Designing a minibinder against Legionella ArcB

The target, from the aerobic respiration control sensor protein ArcB of Legionella: MKRYQLLLVDDSKPAQEAFKAILEDFHCDVIVAESGEEALEECNLMHFDLIVMDLSLPRHNGFEVTELIKTTSLLNKKTPVVALSVHSEAQFARQIQKANISGFISKPFTRREATELMNRLEQGF

The starting design, a 67-residue minibinder: MYLEEAMVVAAHIEELKGEVAELEAELEPGDEEMEEEIAELKSLIEFAEELLARLLERYREAVRRQQ

Predicted complex (target, then binder):
């Protein structure tokens, strides 16, 4: 049975731990990057089935990170990216389309969101 | 892997710089939409240059470990 490889990009330790704890019951491995720079490095090292991108990162926003992944990553240019934010999707509608983001999750990340996310991942984005 | 991706990033940087130069040549005073687009491209160029520097550093480290 396939285990999905997920990259979570979020600089908040409590958010990282909550995300991993919720996903513990699903067939996935969660790799964490705490910055856009780390996310780009992880994307150079391995392929991910899904990237969950906090839009509020230090130094560079998640849209910039997403654009560089999609234009420059040999392993992850086609990997779906789902945005994660405390703000509404409507506030970012233009940026989401410009960066070709595949989905949006409002914080807090709960088991309901995890179930929907994993169902979409299994069906294909 | 590091060097191949660095080449892709370097090419993308040159493409973005060309786009900035083209927009700057067409920029008219008070065109805030174009000024914002130029600023966004410059921010992305700066980030891509940071990425390139890291990839080249990783490549040099990998070469040294084979010696």
């Amino acid at each position: 049975m396939k285990r999905y490889q997920l990259l979570l990009v979020d600089d908040s330790k409590p958010a990282q731990e909550a995300f991993k704890a919720i996903l513990e019951d699903f067939h996935c491995d969660v790799i964490v990057a705490e910055s856009g720079e780390e996310a780009l490095e992880e994307c150079n090292l391995m392929h991910f089935d899904l990237i969950v991108m906090d839009l509020s990162l230090p130094r560079h926003n998640g849209f910039e990170v997403t654009e560089l992944i999609k234009t420059t990553s040999l392993l992850n240019k086609k990997t779906p990216v789902v945005a994660l934010s405390v703000h509404s999707e409507a506030q970012f509608a233009r940026q989401i389309q410009k960066a070709n983001i595949s989905g949006f999750i409002s914080k807090p990340f709960t088991r309901r969101e995890a179930t929907e996310l994993m169902n979409r991942l299994e069906q294909g984005f | 892997m590091y060097l191949e991706e660095a080449m892709v990033v370097a090419a993308h940087i040159e493409e973005l710089k060309g786009e900035v130069a083209e927009l700057e040549a067409e920029l008219e005073p008070g065109d805030e939409e174009m000024e914002e687009e130029i600023a966004e491209l410059k921010s992305l160029i700066e980030f891509a240059e940071e990425l390139l520097a890291r990839l080249l550093e990783r490549y040099r480290e990998a070469v040294r470990r084979q010696q």

The site spans two helical stretches of the target, Gly36 to Leu45 and Glu64 to Thr72, and nearby loop residues such as His60 and Leu74. The binder's first helix lies against target Asn44, Thr71, Thr72 and Leu74. Its second covers a patch around target Leu40, Val65 and Leu68, bordered by glutamates. All structures and changes in binding here are computed predictions, not experimental observations.

Each variant is made from the best design so far and compared with it. Changes always refer to binder residues.

1. What happens with Met1→Gln/Val9→Gln/Ser43→Asn? The modelled interaction gets much weaker, and no reliable bound arrangement emerges. Binder Met1 had grazed target Asn44, Leu74 and Leu75, Val9 had rested on target Thr72, and Ser43 had hydrogen-bonded to target Glu64. Polar amides may suit the first two spots poorly, but the three effects cannot be separated.

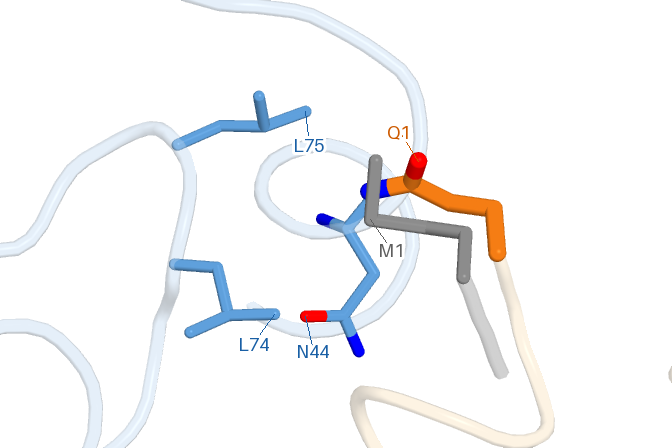
Met1→Gln near target Asn44, Leu74 and Leu75, with the old side chain gray, the new one orange and target residues blue. Dashes in these pictures mark polar contacts in a single prediction; some don't hold up in repeat predictions, and the text doesn't count them.

2. How does His12→Lys/Glu22→Arg, on the first helix, fare? Predicted binding stays about level. Binder Lys12 still lies against target Thr71 and Thr72, but trades histidine's hydrogen bond to Thr71 for a salt bridge with target Glu67, perhaps an even exchange. Position 22 has no lasting contact either way. The starting design stays.

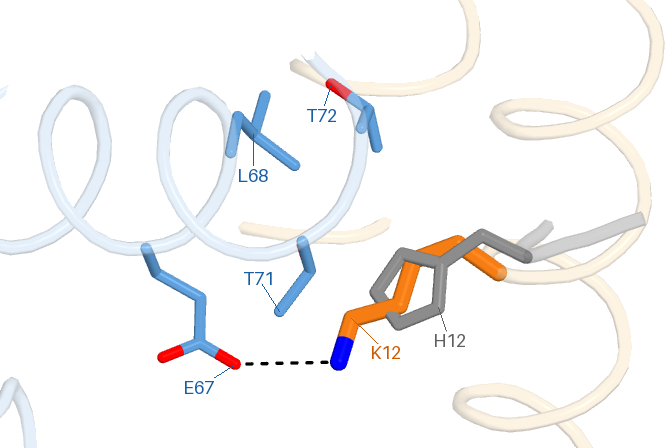
His12→Lys beside target Glu67, Leu68, Thr71 and Thr72.

3. What does Glu36→Arg/Leu51→His do on the second helix? It is predicted to improve binding greatly, and both changes are carried forward. The contacts do not explain the gain. Binder His51 sits on target Leu40 as leucine did, while Arg36, replacing a residue with no stable contact, approaches the like charge of target Arg94.

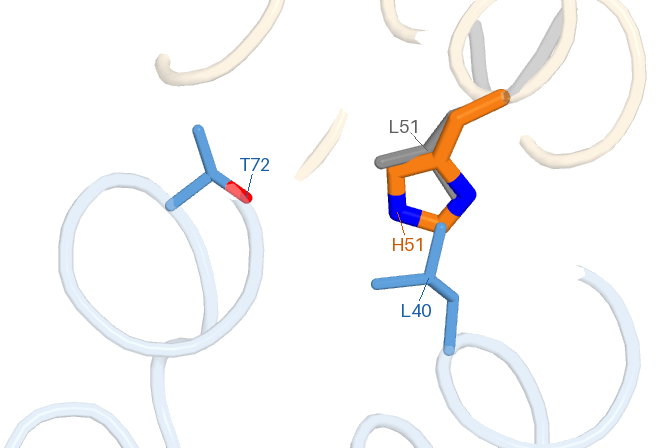
Leu51→His with target Leu40 and Thr72.

4. What comes of Glu5→Phe/His12→Tyr/Glu40→Gln? Predicted binding is sharply impaired. Binder Phe5 still touches target Asn44 and Leu74 but cannot make the hydrogen bond to Asn44 that Glu5 has in the best design so far. Tyr12 bonds to target Glu67 instead of Thr71, and neutral Gln40 gives up salt bridges with target Arg94 and Lys98. Binder Met1 and Tyr2 also lose contact, suggesting a less secure start to the first helix.

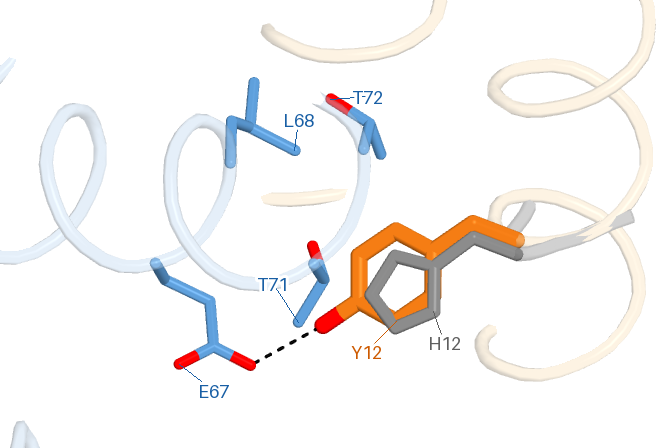
His12→Tyr among target Glu67, Leu68, Thr71 and Thr72.

5. What is the effect of His12→Arg/Ser43→His/Ala62→Gln? The modelled interaction gets stronger, and all three changes are kept. Binder Arg12 swaps the hydrogen bond to target Thr71 for a salt bridge with Glu67, while staying against Thr71 and Thr72. His43 retains serine's hydrogen bond to target Glu64 and adds packing against it and target His60. Position 62 makes no lasting contact, and binder Glu40 loses its salt bridges. Since Lys12 formed the same bridge without a net gain, His43 may matter, though nothing isolates it.

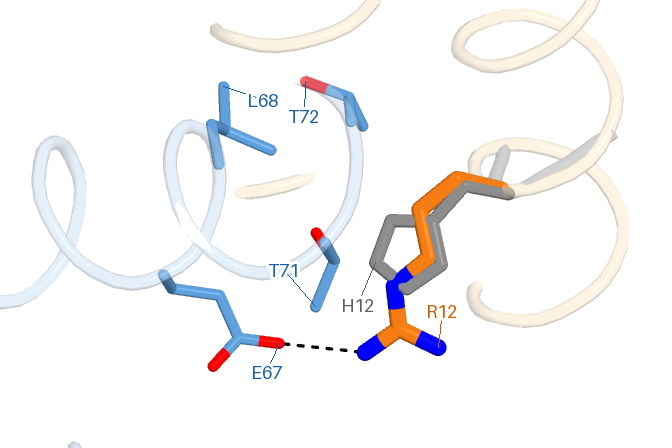
His12→Arg beside target Glu67, Leu68, Thr71 and Thr72.

6. Does Leu52→Glu/Glu57→Arg, on the second helix, make a difference? It is predicted to improve binding, and this becomes the best design so far. Neither position holds a contact with the target before or after, so the interface offers no explanation. An effect on the binder's own helices is possible.

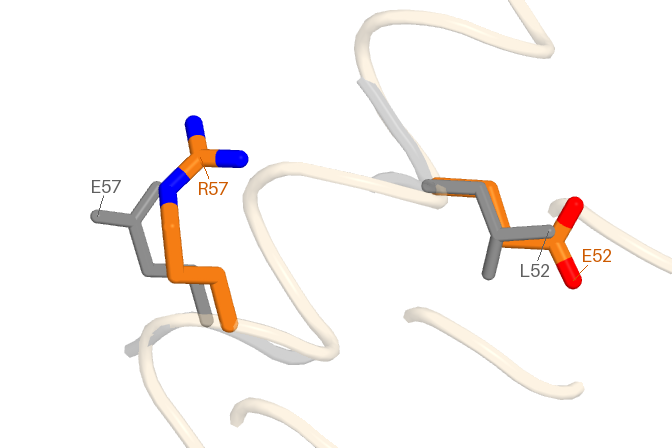
Leu52→Glu/Glu57→Arg, with no target residue near enough to be drawn.

7. Where does Glu4→Lys/Glu37→Arg/Phe47→Leu lead? The modelled interaction gets weaker. Binder Lys4 still rests on target Leu74, but reversing the charge at position 37 removes the salt bridge Glu37 now makes with target Lys98. Leu47 keeps most of the phenylalanine's neighbors, touching target Glu37 in place of Gly36, and binder Glu50 loses its hydrogen bond to target His60. The lost polar bonds and the smaller side chain may all contribute.

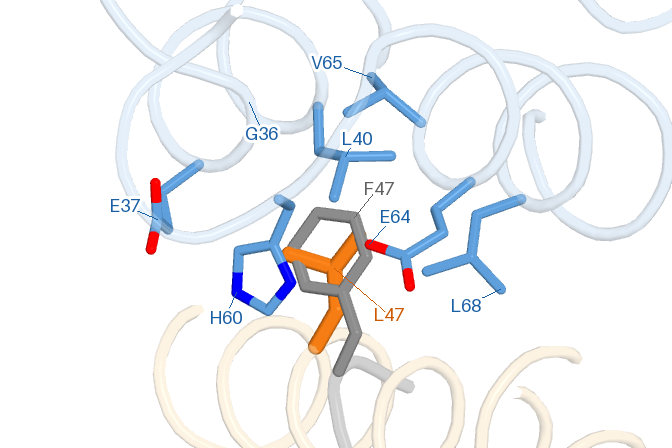
Phe47→Leu amid target Gly36, Glu37, Leu40, His60, Glu64, Val65 and Leu68.

8. What about Glu4→Ile/Glu37→Gln/Ala48→Ser? A large loss of binding is predicted. Binder Ile4 stays on target Leu74, while uncharged Gln37 no longer pairs with target Lys98. Ser48 puts a hydroxyl against target Leu68, probably a poorer partner for a hydrocarbon side chain than alanine. Nearby, binder Leu44 slips off Leu68 and Phe47 off target Gly36.

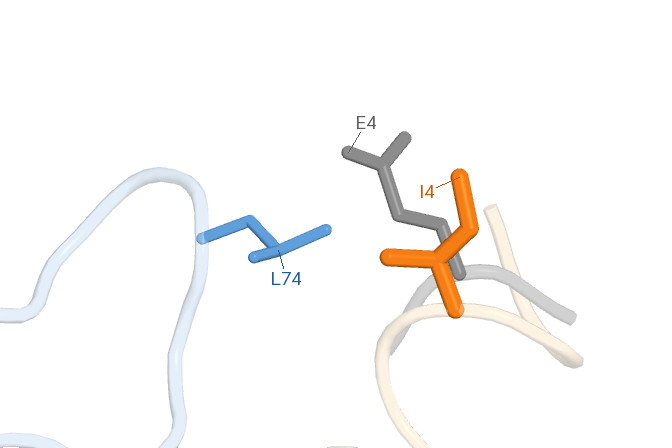
Glu4→Ile next to target Leu74.

9. How does the binder respond to Met1→Trp/Glu5→Phe/Arg12→Phe? Predicted binding falls steeply, leaving no trustworthy placement on the target. In the best design so far, binder Met1 rests on target Leu74 and Leu75, Glu5 hydrogen-bonds to target Asn44 and the backbone of Leu74, and Arg12 pairs with target Glu67. Phenylalanine can make none of those polar bonds, which plausibly contributes.

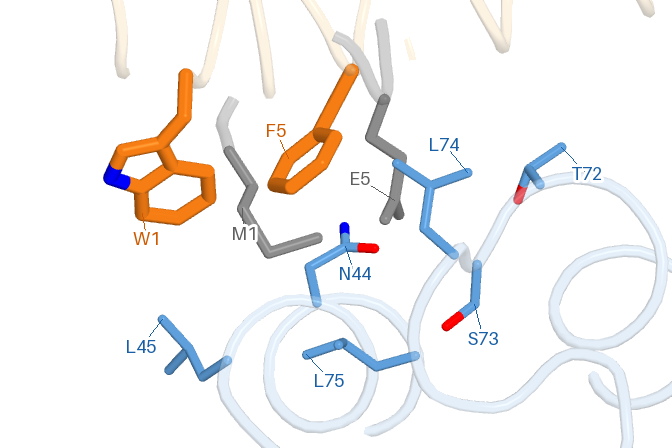
Glu5→Phe and Met1→Trp near target Asn44, Leu45, Thr72, Ser73, Leu74 and Leu75.

10. What does Met1→Trp/His51→Val bring? The modelled interaction gets much weaker. Binder Trp1 fails to settle on target Leu74 and Leu75, where flexible methionine lay. Val51 keeps target Leu40 and adds Leu68, but valine is less comfortable in a helix. Binder Tyr2, Glu5 and His43 each shed packing too, so the disturbance seems to spread along the interface.

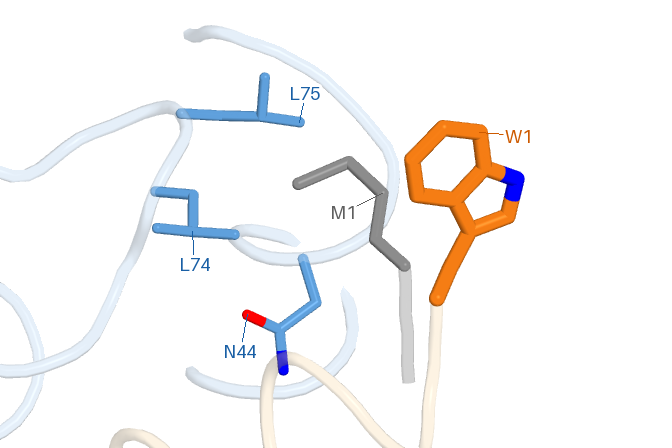
Met1→Trp near target Asn44, Leu74 and Leu75.

11. What follows from Glu4→Ala/Leu44→Ala? Binding is predicted to be heavily impaired. Binder Ala4 only brushes target Leu74. Leu44 had lain against target Glu64, Glu67 and Leu68, whereas alanine scarcely reaches Glu64. The short side chains probably leave gaps, and a new salt bridge from binder Arg54 to target Glu41 does not make up the loss.

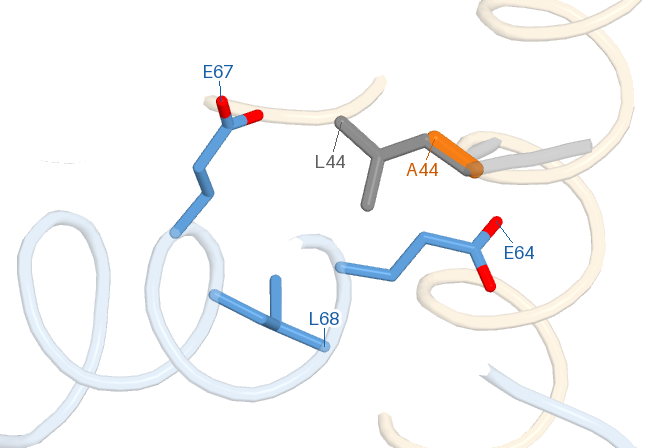
Leu44→Ala facing target Glu64, Glu67 and Leu68.

12. How does Glu4→Ser/Val9→Ala/Phe47→Leu turn out? The modelled interaction weakens greatly. Binder Ser4 and Ala9 only skim target Leu74 and Thr72, respectively, and Leu47 falls short of target Gly36. The drop exceeds that of the earlier Leu47 variant, hinting that thinner packing on the first helix adds a cost, although the other changes differ too.

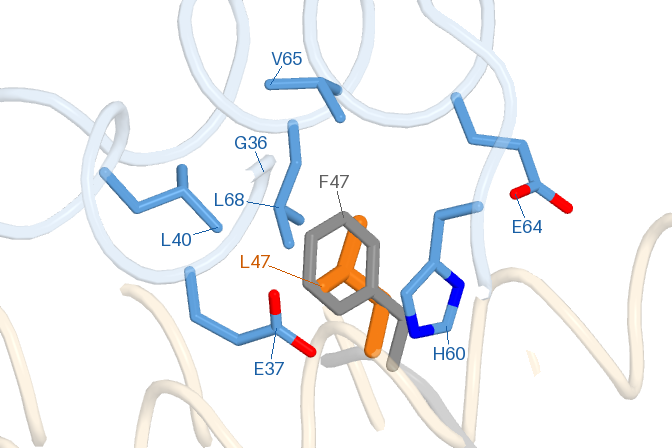
Phe47→Leu surrounded by target Gly36, Glu37, Leu40, His60, Glu64, Val65 and Leu68.

13. What results from Glu5→Tyr/His51→Phe? This pair is predicted to impair binding. Binder Tyr5 hydrogen-bonds to target Thr72, but gives up the bonds to target Asn44 and the Leu74 backbone, and binder Met1 and Tyr2 come away. Phe51 spreads from target Leu40 onto Glu37 and Glu41, acidic neighbors that may suit a nonpolar ring poorly. Binder Glu40 regains its bridge to target Lys98 without rescuing the variant.

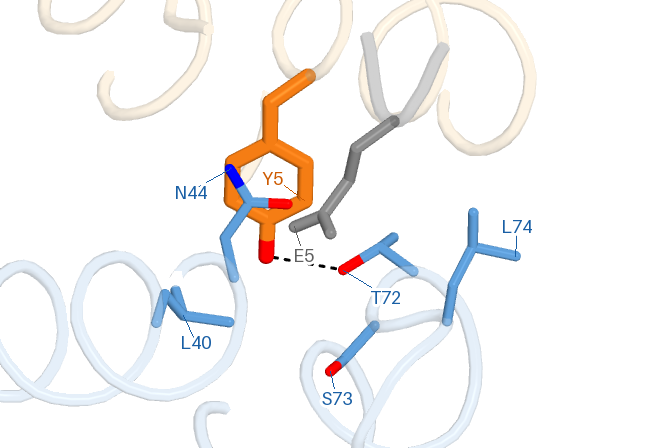
Glu5→Tyr with target Leu40, Asn44, Thr72, Ser73 and Leu74.

14. What happens under Glu37→Met/Glu40→Ile/Ala48→Leu? Predicted binding is far weaker, and the binder's position becomes uncertain. Methionine cannot replace the salt bridge from binder Glu37 to target Lys98, while Glu40 had only grazed target Glu64. Ala48 already touched target Leu68, so leucine may be too bulky there, though crowding is only an inference.

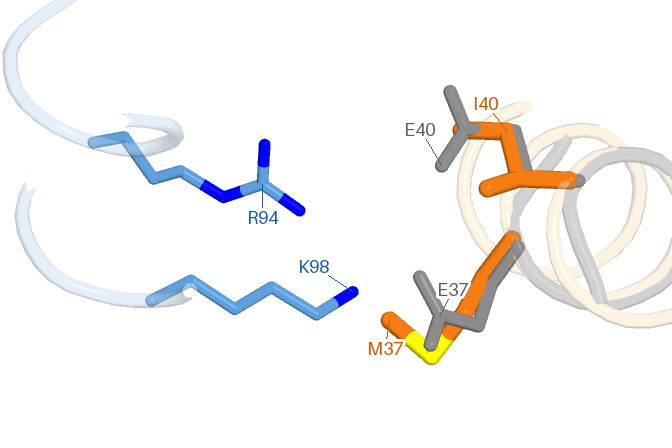
Glu40→Ile and Glu37→Met near target Arg94 and Lys98, with the variant laid onto the earlier design's pose.

15. What is the result of Arg12→Gly/Phe47→Asn? The modelled interaction gets much weaker, with no dependable bound structure. Glycine removes the binder side chain that paired with target Glu67, and it tends to loosen helices. Small, polar asparagine is probably a poor substitute for binder Phe47, whose ring covered target Leu40, Val65 and Leu68.

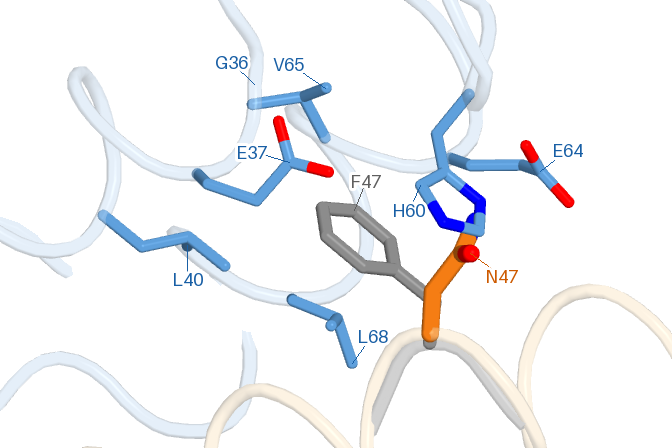
Phe47→Asn, laid onto the earlier design's pose, amid target Gly36, Glu37, Leu40, His60, Glu64, Val65 and Leu68.

16. How does Glu5→Gly/Leu44→Val compare? It is predicted to impair binding severely. Binder Gly5 loses glutamate's hydrogen bonds and hardly meets target Asn44 or Leu74. Val44 still touches target Glu64 and Leu68 but no longer Glu67. Both replacements are smaller and less suited to a helix, so shape and stability may suffer together.

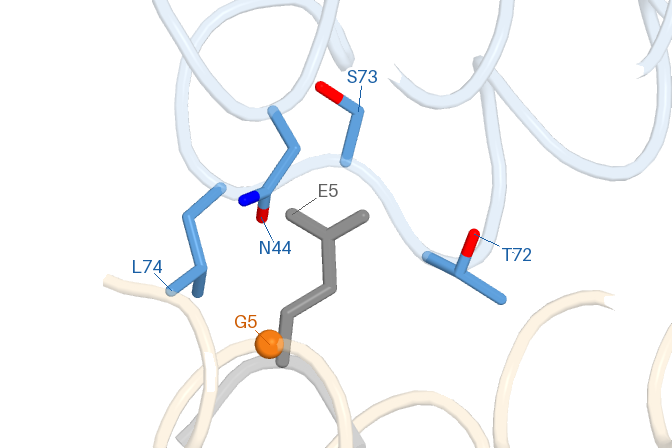
Glu5→Gly near target Asn44, Thr72, Ser73 and Leu74.

17. What does Glu5→Asp/Glu37→Asp do? The modelled interaction gets weaker. Each side chain keeps its charge but is one carbon shorter. Binder Asp5 loses the hydrogen bonds to target Asn44 and Leu74, Asp37 misses target Lys98, and binder Met1 and Tyr2 lose their packing. Reach therefore appears to matter as well as charge.

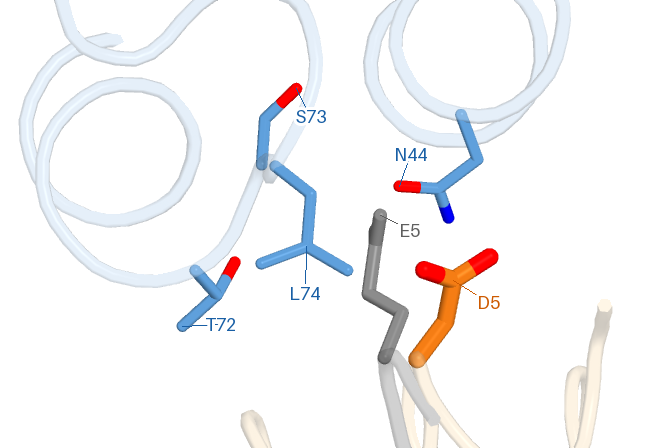
Glu5→Asp near target Asn44, Thr72, Ser73 and Leu74.

The best design overall is variant 6, which carries His12→Arg/Glu36→Arg/Ser43→His/Leu51→His/Leu52→Glu/Glu57→Arg/Ala62→Gln. It is predicted to bind far more strongly than the start, with a confidently modelled interface.

Its sequence: MYLEEAMVVAARIEELKGEVAELEAELEPGDEEMEREIAELKHLIEFAEEHEARLLRRYREQVRRQQ

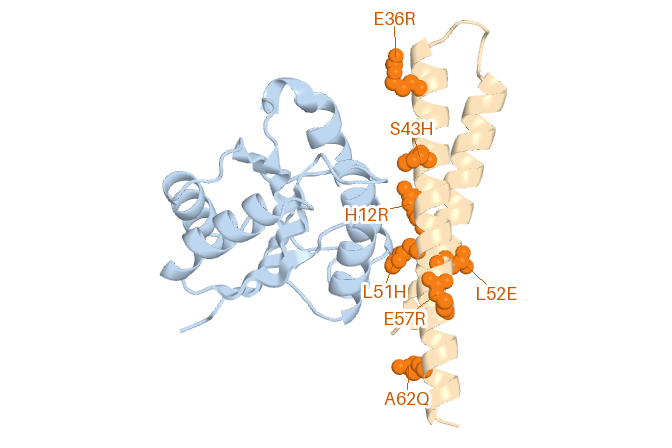
The whole final complex, with the target pale blue, the binder pale orange and side chains that differ from the start as orange spheres.

What does this target want from a binder? Every variant combined changes, so advice on single positions is inferred. The predictions favor a hydrophobic center on the binder's second helix: Phe47 over target Leu40, Val65 and Leu68, with Leu44 and a small Ala48 against Leu68. Around it they favor polar side chains: binder His43 at target His60 and Glu64, His51 at target Leu40, and a full-length Glu37 reaching target Lys98.

On the first helix, they favor binder Glu5 bonding to target Asn44 and the Leu74 backbone, and a long, positive Arg12 for target Glu67. Met1 and Glu4 supply packing on target Leu74, and Val9 on target Thr72. Arg36, Glu52, Arg57 and Gln62 also belong to the favored binder, though no contact explains a benefit.

The predictions argue against shrinking the binder's packing residues, putting glycine in its first helix, or placing tryptophan at position 1 and phenylalanine or tyrosine at 5 and 12. They also disfavor shortening Glu5 or Glu37, or taking away their charge.